The target is an EfeO-type cupredoxin-like domain-containing protein from Nitrospira, and the sequence used here may be just one domain of it. Its binding site spans a face of beta strands, the adjoining loops and a short helical stretch.

Target sequence: MRFPAAHRAIRSAGLCIGAGLLAACAAVSPGTDSVPTHHIQIQNGVTPQRLDVHVGDEIRWHNLRSEPVKISLLSHLSGSGVSCQTGFSSFGSLDDTATIPPNGYVSLCFSQAGSIQYNVWLNLDDPLRSMTPTARIVVSTRPT

The starting binder was a 112-residue nanobody: EVQLVESGGGLVQAGGSLRLSCVASGITIGGRAMAWYRQPPGNERDWVATIAGDESRYADSVKGRFTVSRDNAKNTLYLQMNSLEPEDTATYYCWDFLLSIWGQGTLVTVSS

Predicted complex (target, then binder):
């Protein structure tokens, strides 16, 4: 019998450390479940242009370009409509825009069902010609 | 403090015209990239037009009817809306690209 038994979930200390990864931590932070993370890639456009998620899921926008890009949501974000964020704050308050550094990402978790549209500017030095087609996130309630 | 304040909305008959203004304070609009958006009642916000430097672009639904311009002496962005149709009914917003700030909007209602 070789090897099966390396991994055993331990509840004591959360040991989930992943630097910038796709996988949500395989966290077994004490007693918690992870939520899905959905990935949106920005290079010559936004992929996918439509993303369907559930309330509470994490959405990450990855800038695959070597230059910063800007994302702007076409809806005002409120604190009650968002349960997590990275990169969508300005002066300590929630903002509906973010600048995504090269090879970096920003993220949101929506806490209310709805539809969120946004645009991305691929070249901040040429806003007129670098706006992507409007993309959409559709947030549905989770089945219970 | 930077502010954008839209005005010039109101009730207008189909086929009519309106000019919206967006007065900026706290920044000089110059050749900045700025845009007009609109949100029809009960619908999502839609892009209308963008101006940067001497160039502008328009959504297909307004091309030929709407013109974006600015007066740097008045620090004001304009949207001239001609041949208005009932589907142009919306709250119109001014937006600045660099700062990513919105105005509070001005309501345009086009009656048939």
């Amino acid at each position: 019998m070789r090897f099966p038994a390396a991994h055993r979930a331990i509840r004591s200390a959360g040991l989930c450390i992943g630097a910038g990864l796709l996988a949500a931590c395989a966290a077994v932070s004490p007693g918690t479940d992870s939520v899905p993370t959905h990935h949106i890639q920005i290079q010559n456009g936004v992929t996918p242009q439509r993303l369907d998620v559930h309330v509470g899921d994490e959405i990450r926008w990855h800038n695959l370009r070597s230059e910063p890009v800007k994302i702007s949501l076409l809806s005002h974000l409120s604190g009650s409509g968002v349960s997590c964020q990275t990169g969508f704050s300005s002066f300590g308050s929630l903002d509906d825009t973010a600048t995504i550094p090269p090879n970096g990402y920003v993220s949101l978790c929506f806490s209310q069902a709805g539809s969120i549209q946004y645009n991305v500017w691929l070249n901040l030095d040429d806003p007129l010609r670098s706006m992507t087609p409007t993309a959409r996130i559709v947030v549905s309630t989770r089945p219970t | 403090e930077v502010q954008l304040v839209e005005s010039g909305g109101g009730l207008v008959q189909a086929g009519g015209s309106l000019r919206l203004s967006c007065v900026a304070s706290g920044i000089t609009i110059g050749g900045r990239a700025m845009a007009w958006y609109r949100q029809p009642p009960g619908n999502e916000r839609d892009w209308v037009a963008t101006i940067a430097g001497d160039e502008s672009r328009y959504a297909d639904s307004v091309k030929g009817r709407f013109t974006v311009s600015r007066d740097n002496a008045k620090n004001t962005l304009y949207l001239q809306m001609n041949s208005l149709e009932p589907e142009d009914t919306a709250t119109y917003y001014c937006w600045d690209f660099l700062l990513s700030i919105w105005g509070q909007g001005t309501l345009v209602t086009v009656s048939s």

Numbering runs sequentially along each chain and follows no antibody scheme. All structures and effects on binding were computed with a model, and none was measured.

In the starting complex, the nanobody's CDR2 gathered around L128 and R129 in the target's helix. CDR3 lay against the target's K70, T97, W121, L124 and P127, while framework residues reached the target's L74, S115, Q117, M131 and R136. Each variant was made from the running best and compared with it.

The first variant, T50K, was predicted to bind more weakly. The binder's T50, in CDR2, had rested against the target's L128, and with lysine there the model found no reliable binding arrangement. The surrounding target surface is largely nonpolar, so it probably offered little to compensate for burying a charge. The starting design remained the running best.

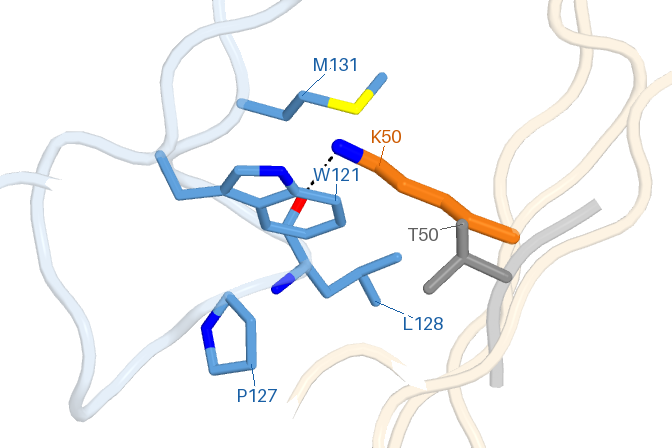
T50K beside the target's W121, P127, L128 and M131, with the old side chain in gray, the new one in orange and target residues in blue. Throughout, dashed lines are the polar contacts of just the one model drawn; a bond that most other predictions lack is treated as absent in the text.

With L98K, in CDR3, predicted binding was improved. Leucine and lysine both hydrogen-bonded to the target's K70 through their backbone, a contact that needs no particular side chain. Elsewhere, the binder's framework residue E44 gained a hydrogen bond to the target's S75, while losing one to S115 and its salt bridge with R136. These shifts do not clearly explain the gain. L98K was carried forward.

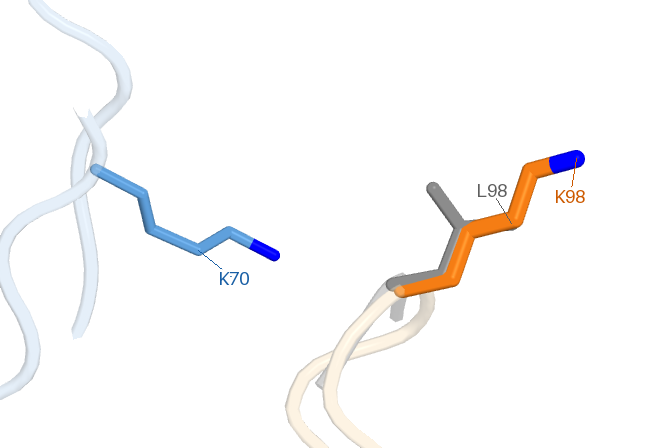
L98K next to the target's K70.

The CDR2 pair T50F+D54G was predicted to be advantageous. Where threonine had reached only the target's L128, phenylalanine also lay against W121 and P127, as suits an aromatic ring in a hydrophobic patch. Neither aspartate nor glycine at binder position 54 made a lasting contact with the target. The ring is the more visible explanation, but glycine could have altered the loop's shape, and the two were not tested apart. Both joined the running best.

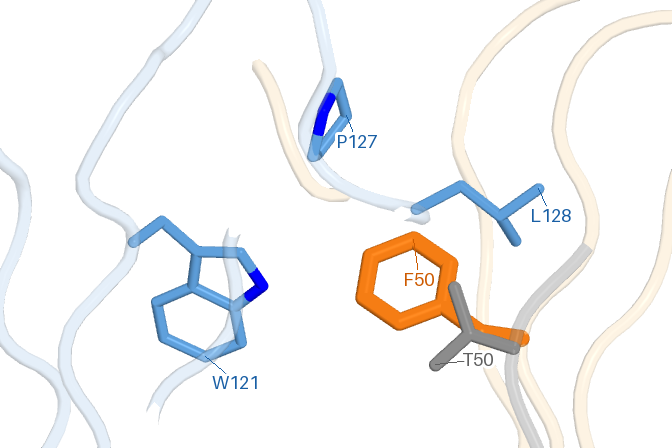
T50F with the target's W121, P127 and L128.

E55Y+R57D, also in CDR2, was predicted to bind far worse. The binder's E55 had formed a salt bridge with the target's R129, and the binder's R57 had hydrogen-bonded to the backbone of L128. Both had also leaned on L128. The variant could not be placed on the target with confidence. Although R57 had sat close to the like charge of R129, making it acidic did not rescue a design that also lacked E55.

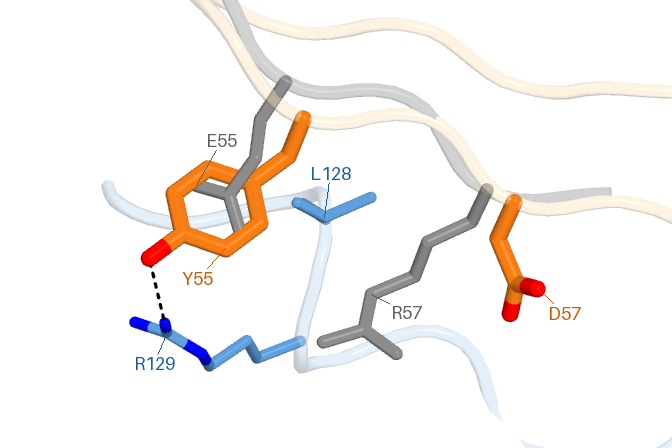
E55Y and R57D near the target's L128 and R129.

Predicted binding was also sharply reduced by R57K+W95F, and no dependable complex emerged. Lysine kept the positive charge at binder position 57, but lacks the broad guanidinium group with which arginine may have bonded to the target's L128 backbone. In CDR3, phenylalanine offered a smaller ring than W95 had set against the target's W121. Either replacement, or both, could have been responsible.

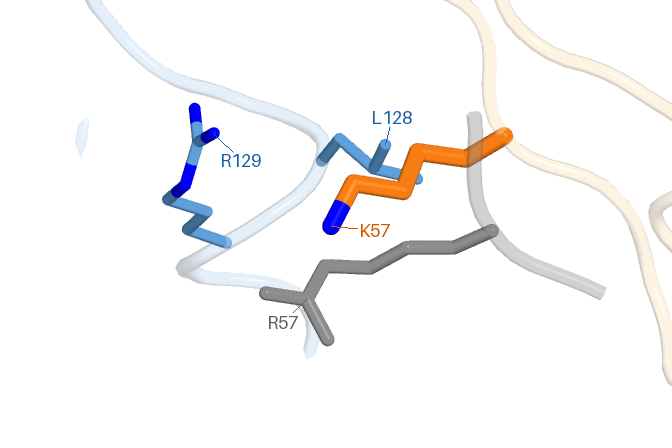
R57K alongside the target's L128 and R129.

F50Y was predicted to be very damaging. The binder's F50 had nestled among the target's W121, P127 and L128, whereas the tyrosine version had no convincing bound position. The only chemical difference is a hydroxyl at the tip of the ring. That suggests a snug, nonpolar space with no room or hydrogen-bonding partner for the extra group.

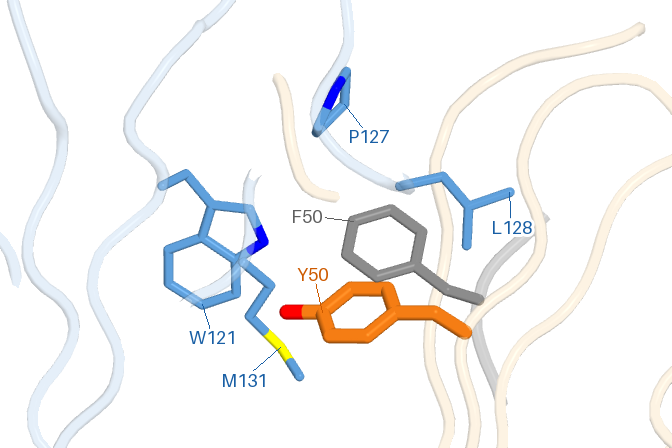
F50Y amid the target's W121, P127, L128 and M131.

The CDR3 replacement F97W was predicted to bind more tightly. Like phenylalanine, tryptophan made a backbone hydrogen bond to the target's K70 and pressed against K70, W121, L124 and P127. Since the partners were the same, the larger indole ring probably covered them more fully. W97 became part of the running best, alongside F50, G54 and K98.

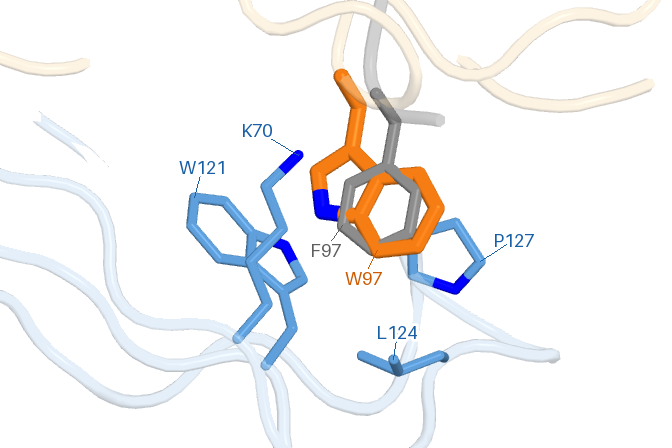
F97W against the target's K70, W121, L124 and P127.

A52L left predicted binding about unchanged. Alanine at this CDR2 position had touched the target's L128, and leucine extended to P127 as well. The binder's K98, whose backbone hydrogen bond to the target's K70 had faded in the running best, regained it. The position evidently had room for more bulk, but the added contacts brought no clear benefit, and alanine stayed.

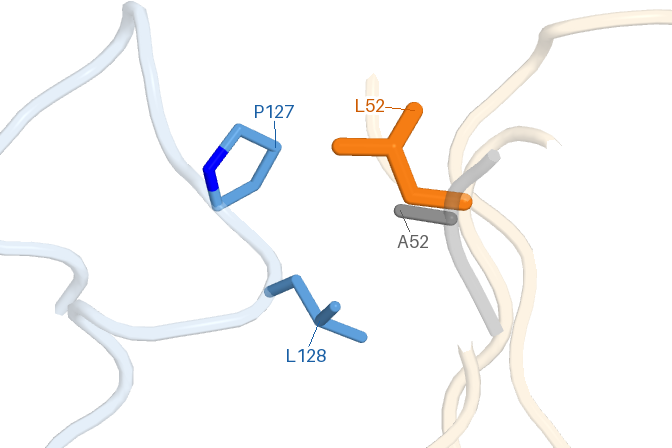
A52L beside the target's P127 and L128.

F50T+W97F, which restored two starting residues, was predicted to bind much more weakly. In the running best, F50 had contacted the target's W121, P127, L128 and M131, and threonine retained only L128. Phenylalanine at binder position 97 kept all of tryptophan's partners, though with a smaller ring. The result fits the idea that both large side chains helped cover the hydrophobic patch, without showing how the loss was divided between them.

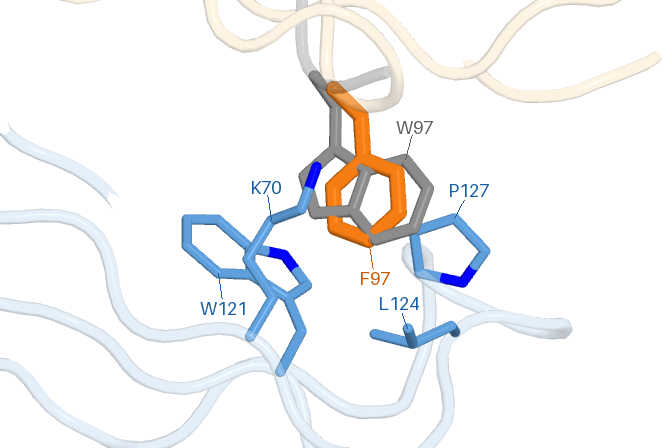
W97F with the target's K70, W121, L124 and P127.

With E55W+R57L, predicted binding was greatly reduced. Both original binder residues had touched the target's L128, with E55 also pairing with R129, and the model could not settle on a complex once they were gone. Two hydrophobic side chains might seem a good match for a leucine, but neither could balance the charge on the arginine next to it. Tryptophan's bulk may have added to the problem.

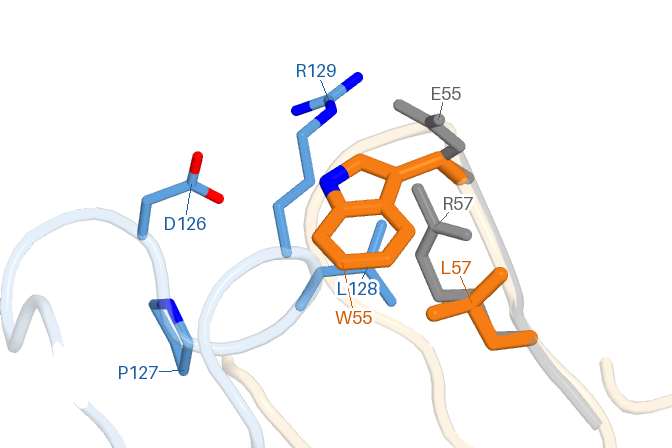
E55W and R57L, laid onto the earlier design's pose, near the target's D126, P127, L128 and R129.

F50W was predicted to be very harmful. The binder's phenylalanine had fitted between the target's W121, P127, L128 and M131, but tryptophan gave no trustworthy arrangement. Together with the tyrosine result, this points to a size limit at position 50. The same enlargement that was predicted to help at binder position 97 apparently did not fit here.

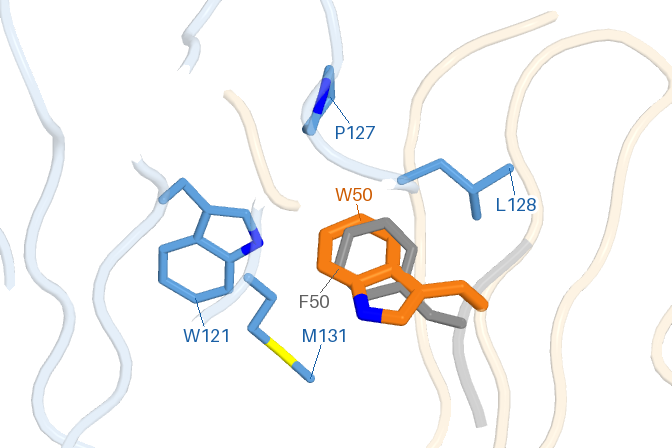
F50W among the target's W121, P127, L128 and M131.

S100E, in CDR3, was predicted to bind far worse. Serine had hydrogen-bonded to the target's K70 and touched T97. Glutamate lay against both, forming a salt bridge with K70 and a hydrogen bond to T97, so the contacts alone do not explain the outcome. One possibility is that stripping water from the carboxylate, or accommodating the longer side chain, cost more than the new interactions returned.

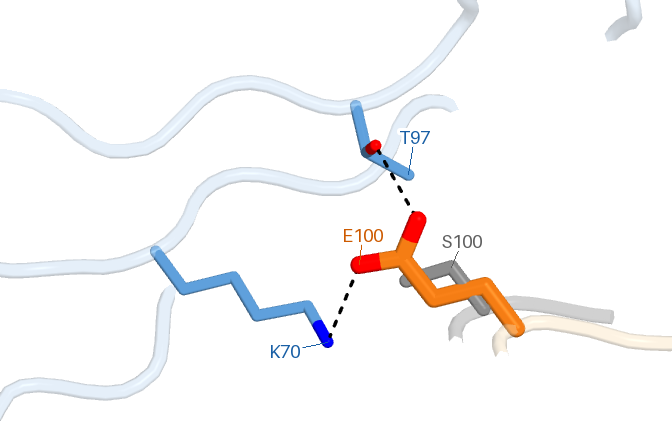
S100E next to the target's K70 and T97.

For F50Y+K98R, predicted binding was again much reduced, and the nanobody found no well-defined place on the target. The binder's F50 had been lodged in the hydrophobic patch, while K98 had only grazed the target's K70. Tyrosine alone had already been predicted to be very damaging, so it could account for this result, which says little about arginine at position 98.

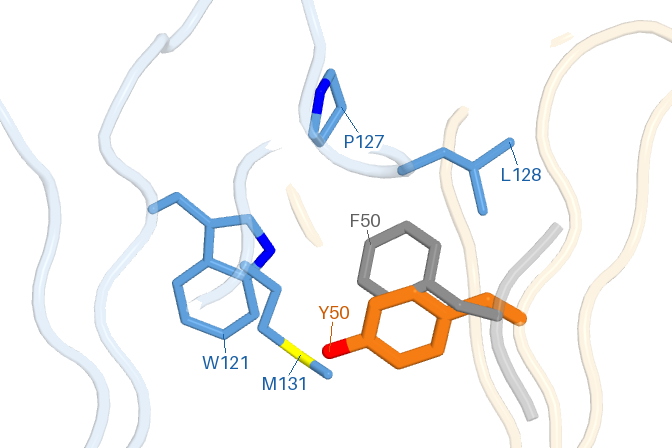
F50Y shown with the target's W121, P127, L128 and M131.

S100A was predicted to be tolerated, ranking about level with the running best. Alanine kept the contact with the target's T97 but gave up serine's hydrogen bond to K70. Meanwhile, the binder's W95 picked up the target's S72, and K98 recovered its backbone bond to K70. The serine hydroxyl thus seemed dispensable, and small size may matter more here. The running best kept S100.

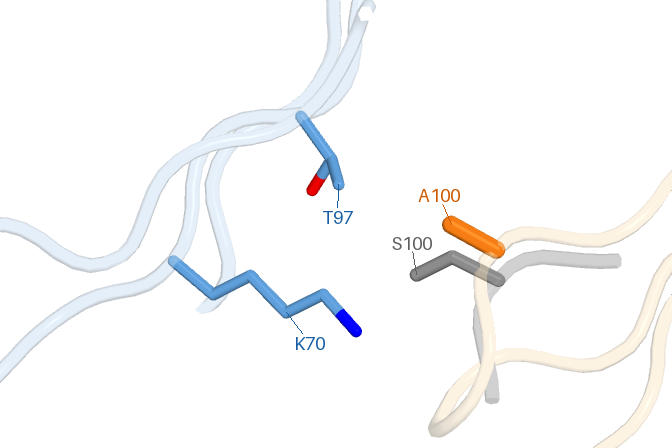
S100A beside the target's K70 and T97.

E55W+K98W was predicted to bind much more weakly. The binder's E55 had supplied the salt bridge to the target's R129 and a contact with L128, whereas K98 had scarcely met K70. With two tryptophans, the modelled complex was too uncertain to interpret. Losing the glutamate is the likelier cause, given the earlier variants at position 55, though a bulky residue at 98 was not tested alone.

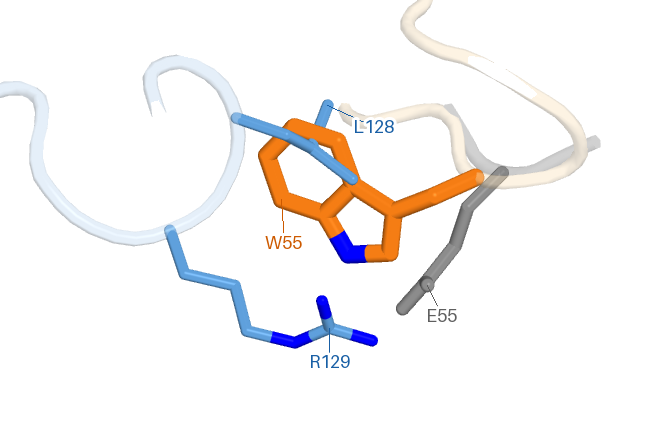
E55W, laid onto the earlier design's pose, near the target's L128 and R129.

The pair R57N+K98L was predicted to bind better. Asparagine preserved the contact with the target's L128 while removing the positive charge that the binder's R57 had held near R129. Leucine, the starting residue at 98, made the backbone hydrogen bond to the target's K70. The binder's W95 also gained contact with the target's S72, and S100 lost its hydrogen bond to K70.

Relief of charge repulsion is a plausible reason, especially as returning to leucine undid an earlier predicted gain. Still, neither replacement was isolated in this background, and the earlier variants with aspartate or leucine at 57 had also lost E55. Both replacements were carried forward.

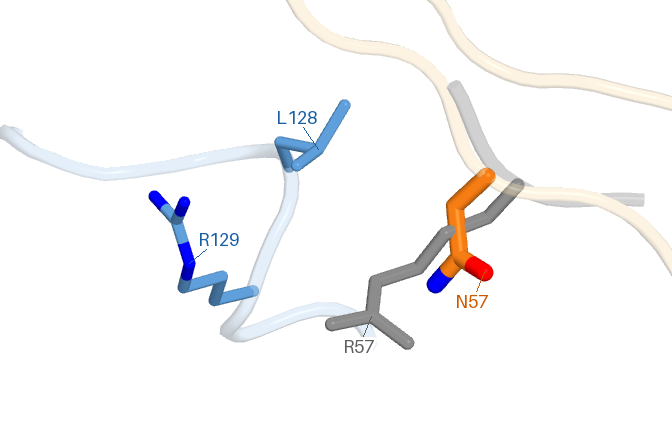
R57N alongside the target's L128 and R129.

E55L was predicted to be strongly damaging. Leucine still rested on the target's L128 but could not form glutamate's salt bridge with R129, and a restored hydrogen bond from the binder's S100 to the target's K70 did not compensate. Because this replacement was made alone, it gave the clearest evidence that position 55 needs more than nonpolar contact, most likely the negative charge. E55 was retained.

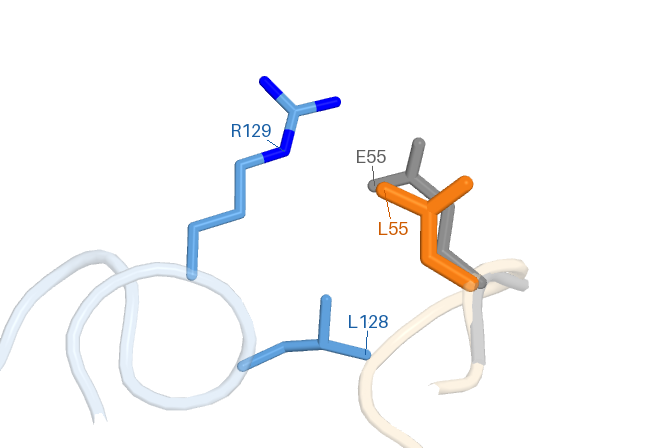
E55L near the target's L128 and R129.

The best design overall was therefore the one produced by R57N+K98L. It differed from the start by T50F+D54G+R57N+F97W, with position 98 back at leucine. It was predicted to bind far better than the starting nanobody, and its interface was modelled with confidence.

Its sequence: EVQLVESGGGLVQAGGSLRLSCVASGITIGGRAMAWYRQPPGNERDWVAFIAGGESNYADSVKGRFTVSRDNAKNTLYLQMNSLEPEDTATYYCWDWLLSIWGQGTLVTVSS

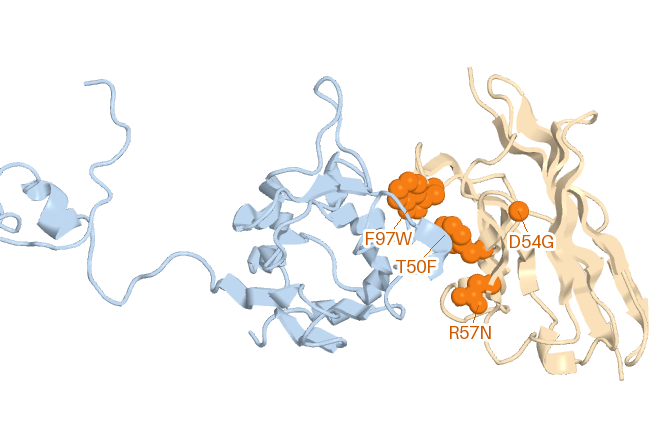
The whole final complex, with the target in pale blue, the binder in pale orange and the side chains that differ from the start as orange spheres.

For this target, the predictions favor aromatic rings of the right size over the hydrophobic patch formed by W121, L124, P127, L128 and M131. That means phenylalanine at binder position 50 and tryptophan at 97, with W95 beside them on the target's S72 and W121. They also favor glutamate at binder position 55 to pair with the target's R129, and a neutral asparagine at 57, though that preference rests on a double replacement.

Near the target's K70, the favored design relies on backbone hydrogen bonds from binder positions 97 and 98, with a small side chain at 100. Position 52 accepts alanine or leucine. The framework also contributes contacts, although these residues were never varied: the binder's Y37 and W102 meet the target's L74, W47 meets M131, and E44 pairs with R136.

The predictions argue against lysine, tyrosine or tryptophan at binder position 50, against trading E55 for a hydrophobic residue, and against glutamate at 100, even though it can form a salt bridge.